A minibinder against a DUF3489 domain-containing protein

The target was a DUF3489 domain-containing protein from Caulobacteraceae, possibly a single domain of it. Its site was largely helical, with small residues lying among a tryptophan, a histidine and several basic side chains.

Target sequence: MMNQNNMKPAGEGASQPARFSKISQVVALLRRPEGATAAQIMAATGWQAHSVRGAIAGQIRKKLGLTVATEKVGGLTVYRITAA

Starting binder, 69 residues: SEKEIRREIKNILERAKELLAKEPDKERAKYHEKIVKEIEEIAKDKDVDLEELLEDAYGLLFLIEHPDQ

Modelled complex:
């Protein structure tokens, strides 16, 4: 059984990032019901913490227009895309 | 605090300026340098939303550091 069934190939049609862009990867993490911590985003992208914050602020919130909630769960900052 | 946020913005913009001074694409450097100056001018305003300006500064640095994103 492929345990990756929960990940389903990133299928945003034929125009999906065939190169699997780091921004699109972060968006996918943030769309999970549990969201993602800064550390998880850093691990997934190879970015430093300030770059994660910059990507969320500039690319995801402003350029893509997505609503990203920031929550504290057990002392950890968790980012999650929410419906507006 | 306001003082800490202003210091953080200044540090981010200093890093941005350092990177832009080394940028080989001069048109790209000019474009981002204009934004650096705009953030510096906005930061002088006592009524500015500093949290929002800090997010703008982080977003700018991201674009400079990650040109292919």
């Amino acid at each position: 059984m492929m345990n990756q069934n929960n990940m389903k190939p990133a299928g945003e049609g034929a125009s999906q990032p065939a190169r699997f862009s780091k921004i699109s990867q972060v968006v996918a993490l943030l769309r999970r019901p549990e969201g993602a911590t800064a550390a998880q985003i850093m691990a997934a992208t190879g970015w430093q913490a300030h770059s994660v914050r910059g990507a969320i602020a500039g690319q995801i919130r402003k350029k893509l227009g997505l609503t990203v909630a920031t929550e504290k769960v057990g002392g950890l900052t968790v980012y999650r895309i929410t419906a507006a | 605090s306001e003082k800490e946020i202003r210091r953080e913005i200044k540090n981010i913009l200093e890093r941005a300026k350092e990177l832009l001074a080394k940028e080989p694409d001069k048109e790209r450097a000019k474009y981002h340098e204009k934004i650096v100056k705009e953030i510096e001018e906005i930061a002088k305003d006592k009524d500015v939303d500093l949290e929002e300006l800090l997010e703008d500064a982080y977003g700018l640095l991201f674009l400079i550091e990650h040109p292919d994103q």

The binder laid its third helix and the following loop against the target, mainly along the stretch from Trp47 to Lys62. All structures and binding changes described here were computed predictions, not measurements. Each variant was made from the best design so far, the baseline, and compared with it.

The first variant had glutamate in place of Asp47, a binder loop residue with no steady target contact. So edited, the binder was predicted to bind about as strongly, and the baseline stayed. The glutamate also found no partner, and the loss of a salt bridge from binder Glu55 to target Arg53 had no evident cost.

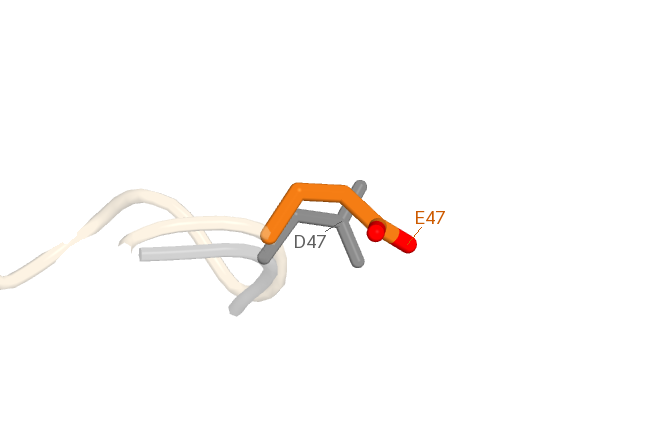
Glutamate (orange) in place of binder Asp47 (gray), with no target residue (blue in other close-ups) near enough to draw. The close-ups each come from a single predicted structure, whose polar contacts are dashed; only those that persist from model to model count as bonds in the text.

Next came serine in place of Tyr58, which rested against target His50 and Arg53, and methionine in place of Gln69, which met target Trp47 from the terminal loop. Versus the baseline, this was predicted to be a far weaker binder. No reliable bound arrangement emerged. Losing the broad aromatic ring was a plausible cause, although the mutations were not separated.

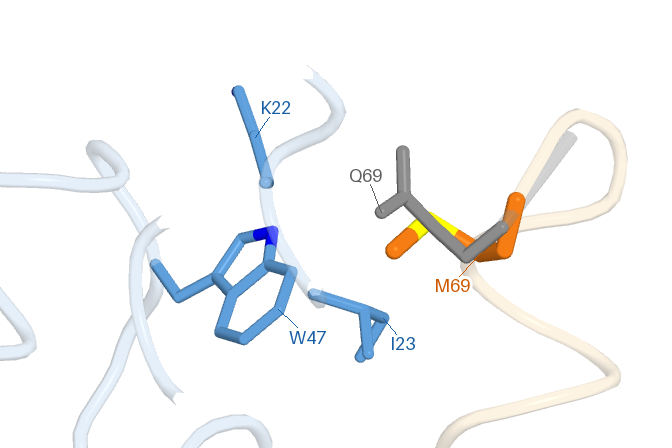
Methionine in place of binder Gln69, overlaid on the baseline pose, with target Lys22, Ile23 and Trp47.

Tyrosine in place of Glu8, a first-helix residue paired with target Arg53, came with serine in place of Leu63, which grazed target Gln59. The prediction was much worse binding. The binder could not be placed with confidence, perhaps because a charge pair was gone or because serine supported the third helix poorly.

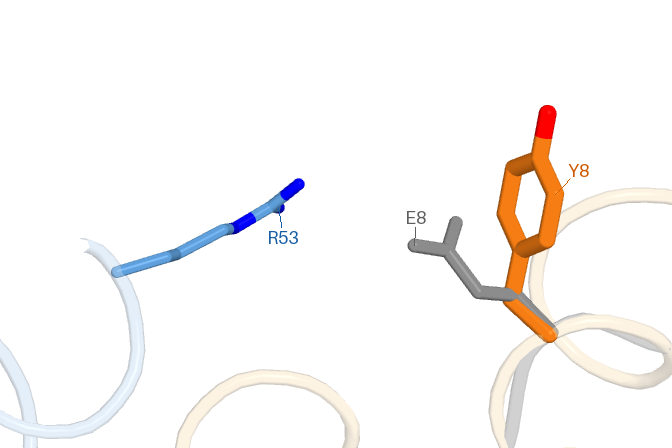
Tyrosine in place of binder Glu8, overlaid on the baseline pose, with target Arg53.

Another variant had histidine in place of Tyr31, a second-helix residue without steady target contact, and glutamate in place of Gly59, which brushed target Gly54 and Gly58 from the third helix. This was a predicted improvement, and both mutations entered the baseline. His31 made no lasting contact, but Glu59 lay against target Gly58 and Lys62 and formed a salt bridge with the lysine. Binder Tyr58 gained a hydrogen bond to target Arg53, and binder Gln69 a backbone hydrogen bond to target Gln59, while binder Glu55 lost its bridge to Arg53 and binder Phe62 its packing on target Ile23. The new charge pair seemed the likeliest explanation, though neither mutation was tested alone.

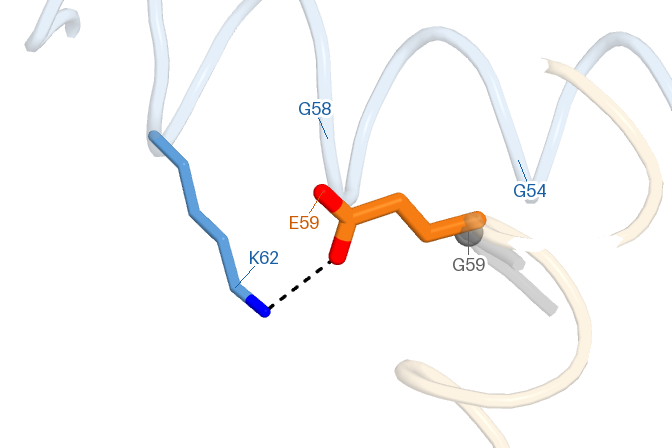
Glutamate in place of binder Gly59, with target Gly54, Gly58 and Lys62.

Phenylalanine was then put in place of Tyr58, the partner of target His50 and Arg53, and aspartate in place of Glu59, the partner of target Gly58 and Lys62. Together they yielded a binder predicted to be looser. Phe58 kept the packing without the hydrogen bond, and Asp59 kept the salt bridge but no longer lay against Lys62. Binder Gln69 also lost its backbone bond. A shorter reach or the missing hydrogen bonds might have been responsible.

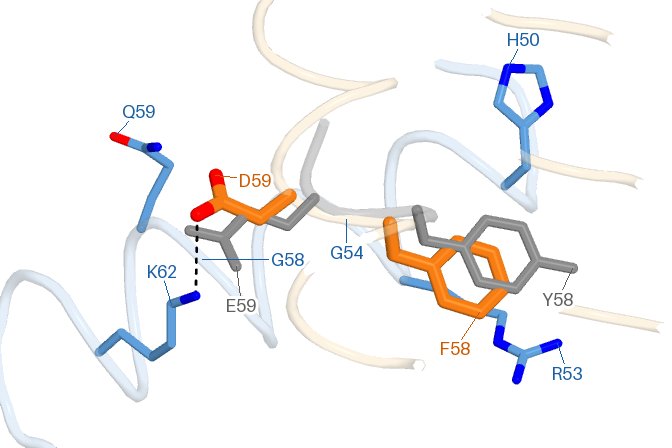
Phenylalanine and aspartate in place of binder Tyr58 and Glu59, with target His50, Arg53, Gly58 and Lys62.

Alanine in place of the salt-bridging Glu59 was combined with tyrosine in place of Leu61, which leaned on target His50. With these mutations, the binder was expected to bind far less strongly. Ala59 only skimmed target Gly54, Ala57 and Gly58. Tyr61 packed against His50 and hydrogen-bonded to it, but binder Glu65 lost its hold on that histidine. At target Arg53, binder Glu55 regained its bridge and Tyr58 lost its hydrogen bond. The tyrosine may have displaced a useful partner, compounding the lost bridge to Lys62.

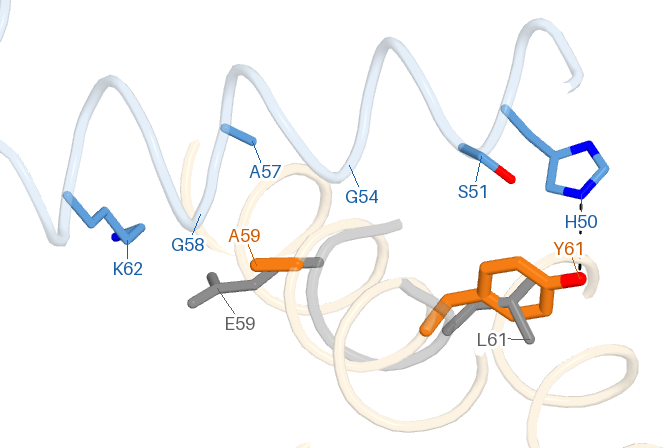
Alanine and tyrosine in place of binder Glu59 and Leu61, with target His50, Gly54, Ala57, Gly58 and Lys62.

Threonine in place of Arg15, a first-helix residue then without a steady partner, accompanied glutamine in place of Phe62, which covered target Trp47, Ser51, Gly54, Ala55 and Gln59. Against the baseline, this was modelled as much the weaker binder. Its position was uncertain. Small target residues leave room for a large ring to lie close to the helix, a role that flexible, polar glutamine probably filled badly.

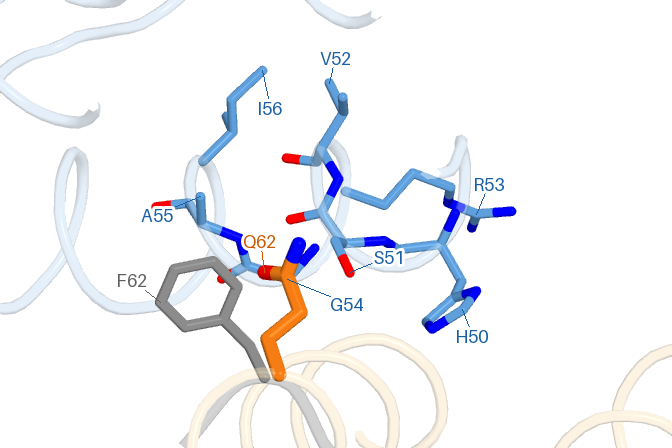
Glutamine in place of binder Phe62, overlaid on the baseline pose, with target Ser51, Gly54 and Ala55.

Threonine in place of Glu65, which hydrogen-bonded to target His50 and Ser51, was paired with leucine in place of Asp68, a loop residue with no regular contact. The computed verdict was far worse. No dependable complex was found. Threonine, being short and branched, may have failed to reach those partners, though the leucine could also have contributed.

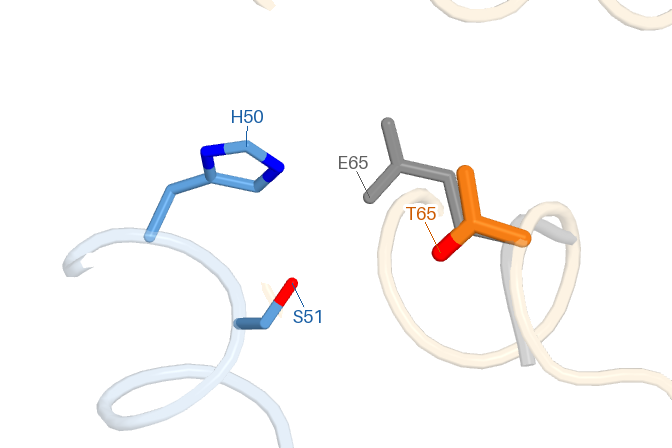
Threonine in place of binder Glu65, overlaid on the baseline pose, with target His50 and Ser51.

Asparagine in place of Phe62 and alanine in place of Glu65 changed both the ring beside target Trp47 and the acid beside target His50 and Ser51. A large impairment was predicted. The binder had no convincing placement, consistent with removing nonpolar packing and hydrogen bonding at once.

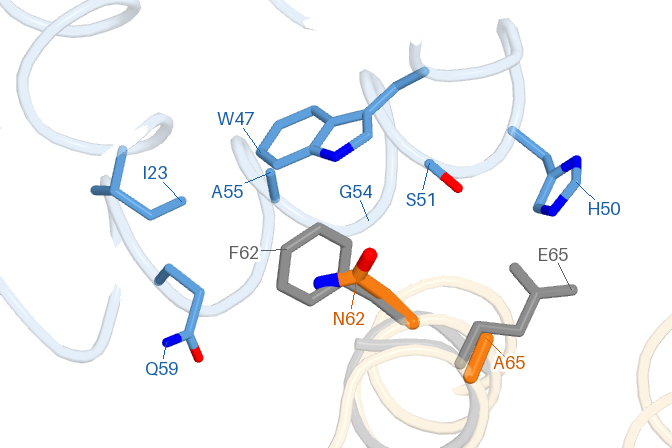
Asparagine and alanine in place of binder Phe62 and Glu65, overlaid on the baseline pose, with target Trp47, His50, Ser51 and Gly54.

Glutamine in place of Glu59, the partner of target Gly58 and Lys62, was tried alone. It yielded a far looser binder in the prediction, with no trustworthy bound structure. Because glutamine has nearly the shape of glutamate but no charge, the result pointed to attraction to Lys62 as this position's main contribution.

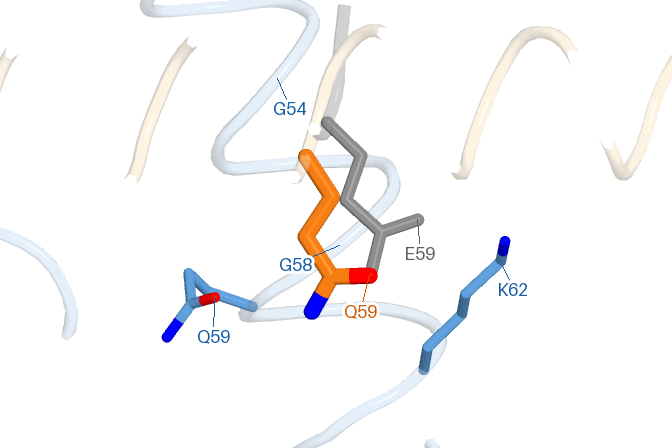
Glutamine in place of binder Glu59, with target Gly54, Gly58, Gln59 and Lys62.

Glutamine in place of Tyr58, which lay on target His50 and Arg53, came with tyrosine in place of Leu63, at the edge of target Gln59. Thus altered, the binder was expected to bind much less strongly. Its contacts could not be assigned, but a ring added at the margin apparently did not make up for the ring removed.

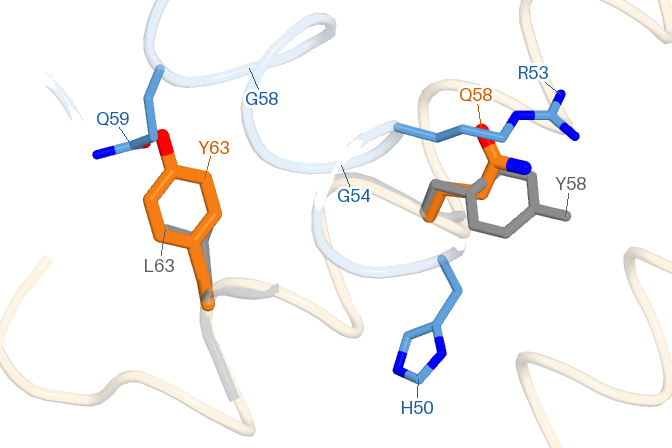
Glutamine and tyrosine in place of binder Tyr58 and Leu63, overlaid on the baseline pose, with target His50, Arg53 and Gln59.

Glutamine was next put in place of both Glu59, which bridged to target Lys62, and Leu61, which touched target His50. Relative to the baseline, the variant was predicted to be far weaker, and its docking was unresolved. Since the mutation at position 59 had been damaging alone, this said little about Leu61.

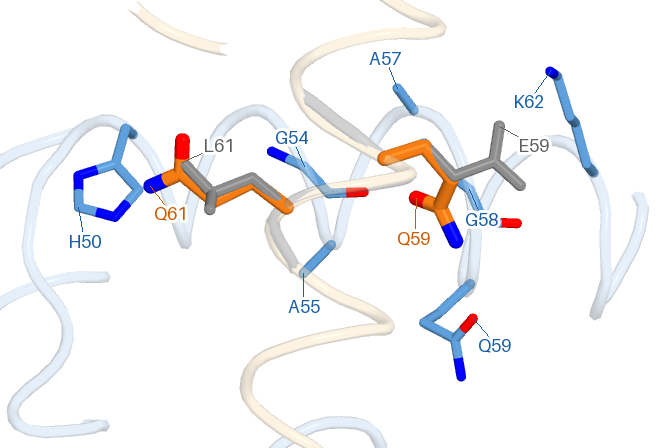
Glutamines in place of binder Glu59 and Leu61, overlaid on the baseline pose, with target His50, Gly58 and Lys62.

Threonine in place of Tyr58 and histidine in place of Leu63 revisited the packing on target His50 and Arg53 and the glancing contact with target Gln59. The prediction came out far worse, without a well-defined complex. Threonine probably offered too little surface and suited the helix poorly, while the histidine's share was unknown.

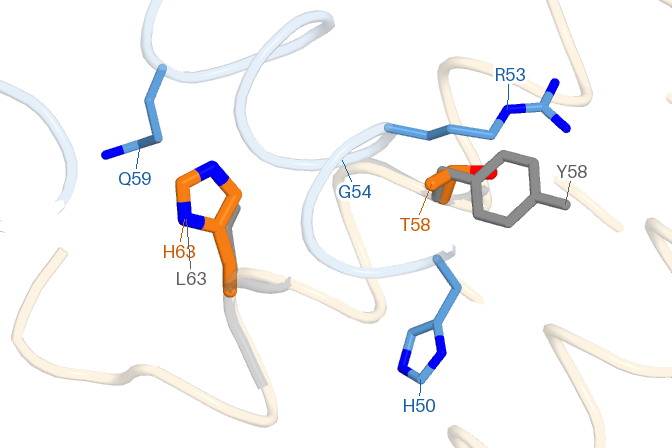
Threonine and histidine in place of binder Tyr58 and Leu63, overlaid on the baseline pose, with target His50, Arg53 and Gln59.

Asparagine in place of Tyr58, beside target His50 and Arg53, was joined by phenylalanine in place of the unengaged Asp68. The modelled effect was a severe impairment, and no clear binding mode appeared. Every small or polar, nonaromatic replacement for Tyr58 had now fared badly despite differing companion mutations, suggesting that the ring mattered.

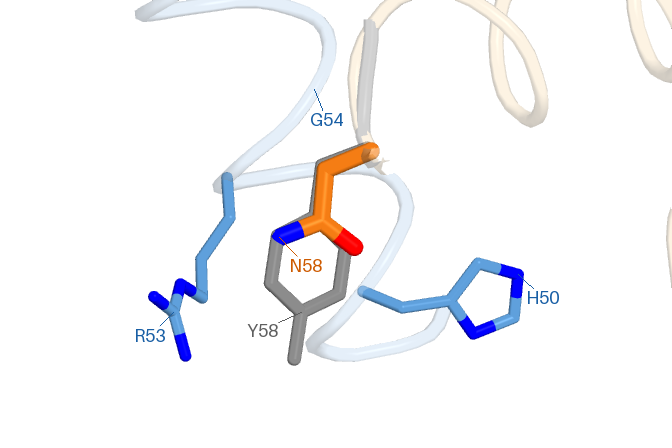
Asparagine in place of binder Tyr58, overlaid on the baseline pose, with target His50, Arg53 and Gly54.

Aspartate in place of Glu55 shortened a third-helix side chain that touched target Ala57 and bridged to target Arg61. This yielded a binder predicted to be tighter, which became the baseline. Asp55 still touched Ala57, but the Arg61 bridge disappeared, as did the hydrogen bond from binder Tyr58 to target Arg53. The contacts did not explain the gain, though they suggested that both interactions were dispensable.

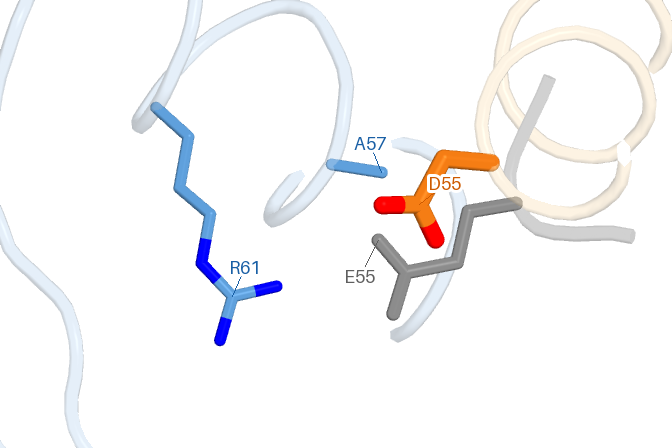
Aspartate in place of binder Glu55, with target Ala57 and Arg61.

Leucine in place of Ile12, in the first helix, and asparagine in place of Asp45, in a loop, changed residues with no steady target contact. Carrying both, the binder was expected to bind more strongly, and it became the baseline. Neither new residue engaged the target, so the contacts gave no explanation. An effect on the binder's own fold was possible.

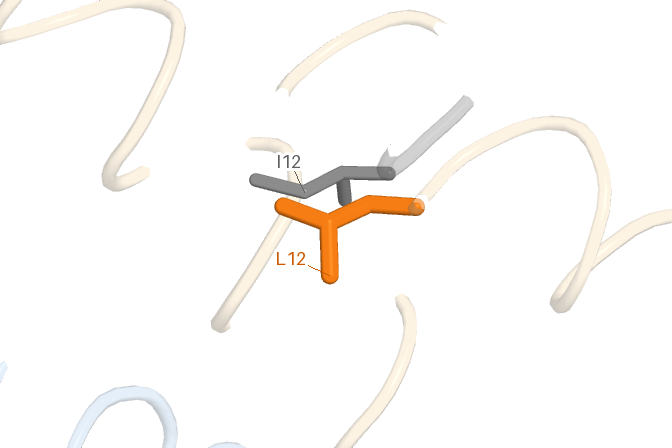
Leucine in place of binder Ile12, with no target residue near enough to draw.

Aspartate was put in place of Arg15, which in this baseline hydrogen-bonded to target Gln48 and His50. The variant was predicted to be about as good a binder as the baseline, which was retained. Asp15 made no steady contact, implying that those bonds had contributed little.

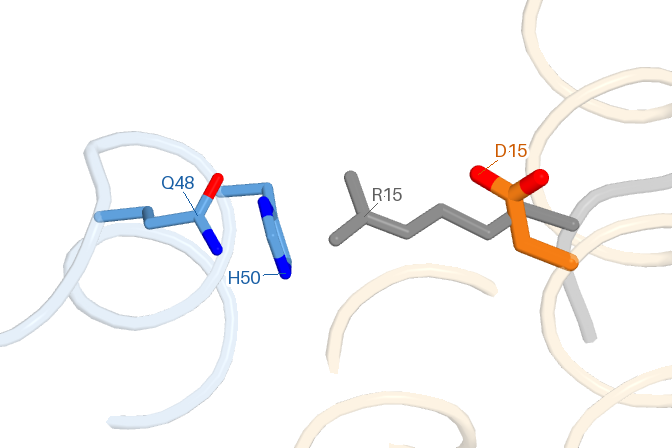
Aspartate in place of binder Arg15, with target Gln48 and His50.

The best design thus carried Leu12, His31, Asn45, Asp55 and Glu59, and was predicted to bind far better than the starting binder. Its interface was modelled with confidence, and in that structure binder Asp55 formed a salt bridge with target Arg53.

Final sequence: SEKEIRREIKNLLERAKELLAKEPDKERAKHHEKIVKEIEEIAKNKDVDLEELLDDAYELLFLIEHPDQ

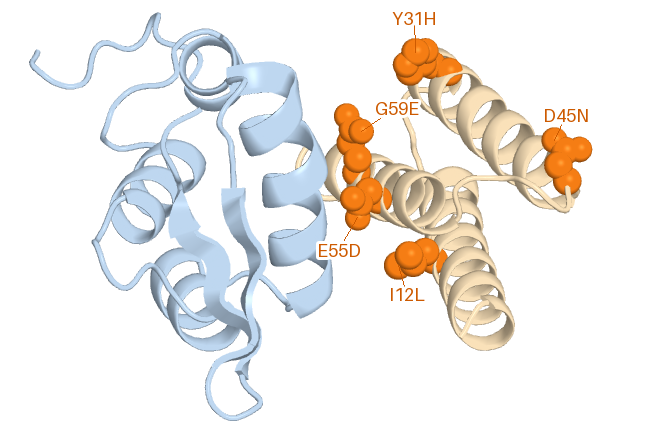
The final complex, with the target pale blue, the binder pale orange and side chains that differ from the start as orange spheres.

The predictions favored a binder helix combining aromatic rings with well-placed acids. Binder Phe62 covered the small residues near target Trp47, and binder Tyr58 lay against target His50 and Arg53. The clearest requirement was a negative charge at binder position 59, best supplied by glutamate, facing target Lys62 alongside binder Asp56. Aspartate was preferred to glutamate at binder position 55, and the favored designs kept Leu61 against target His50 and Glu65 bonded to target His50 and Ser51.

The predictions argued against neutralizing Glu59 and, on the less direct evidence of paired mutations, against trading either ring for a smaller polar side chain, shortening Glu65 or enlarging Leu61. Individual polar contacts were an uneven guide, since some vanished at no predicted cost, while changes away from the interface could still help.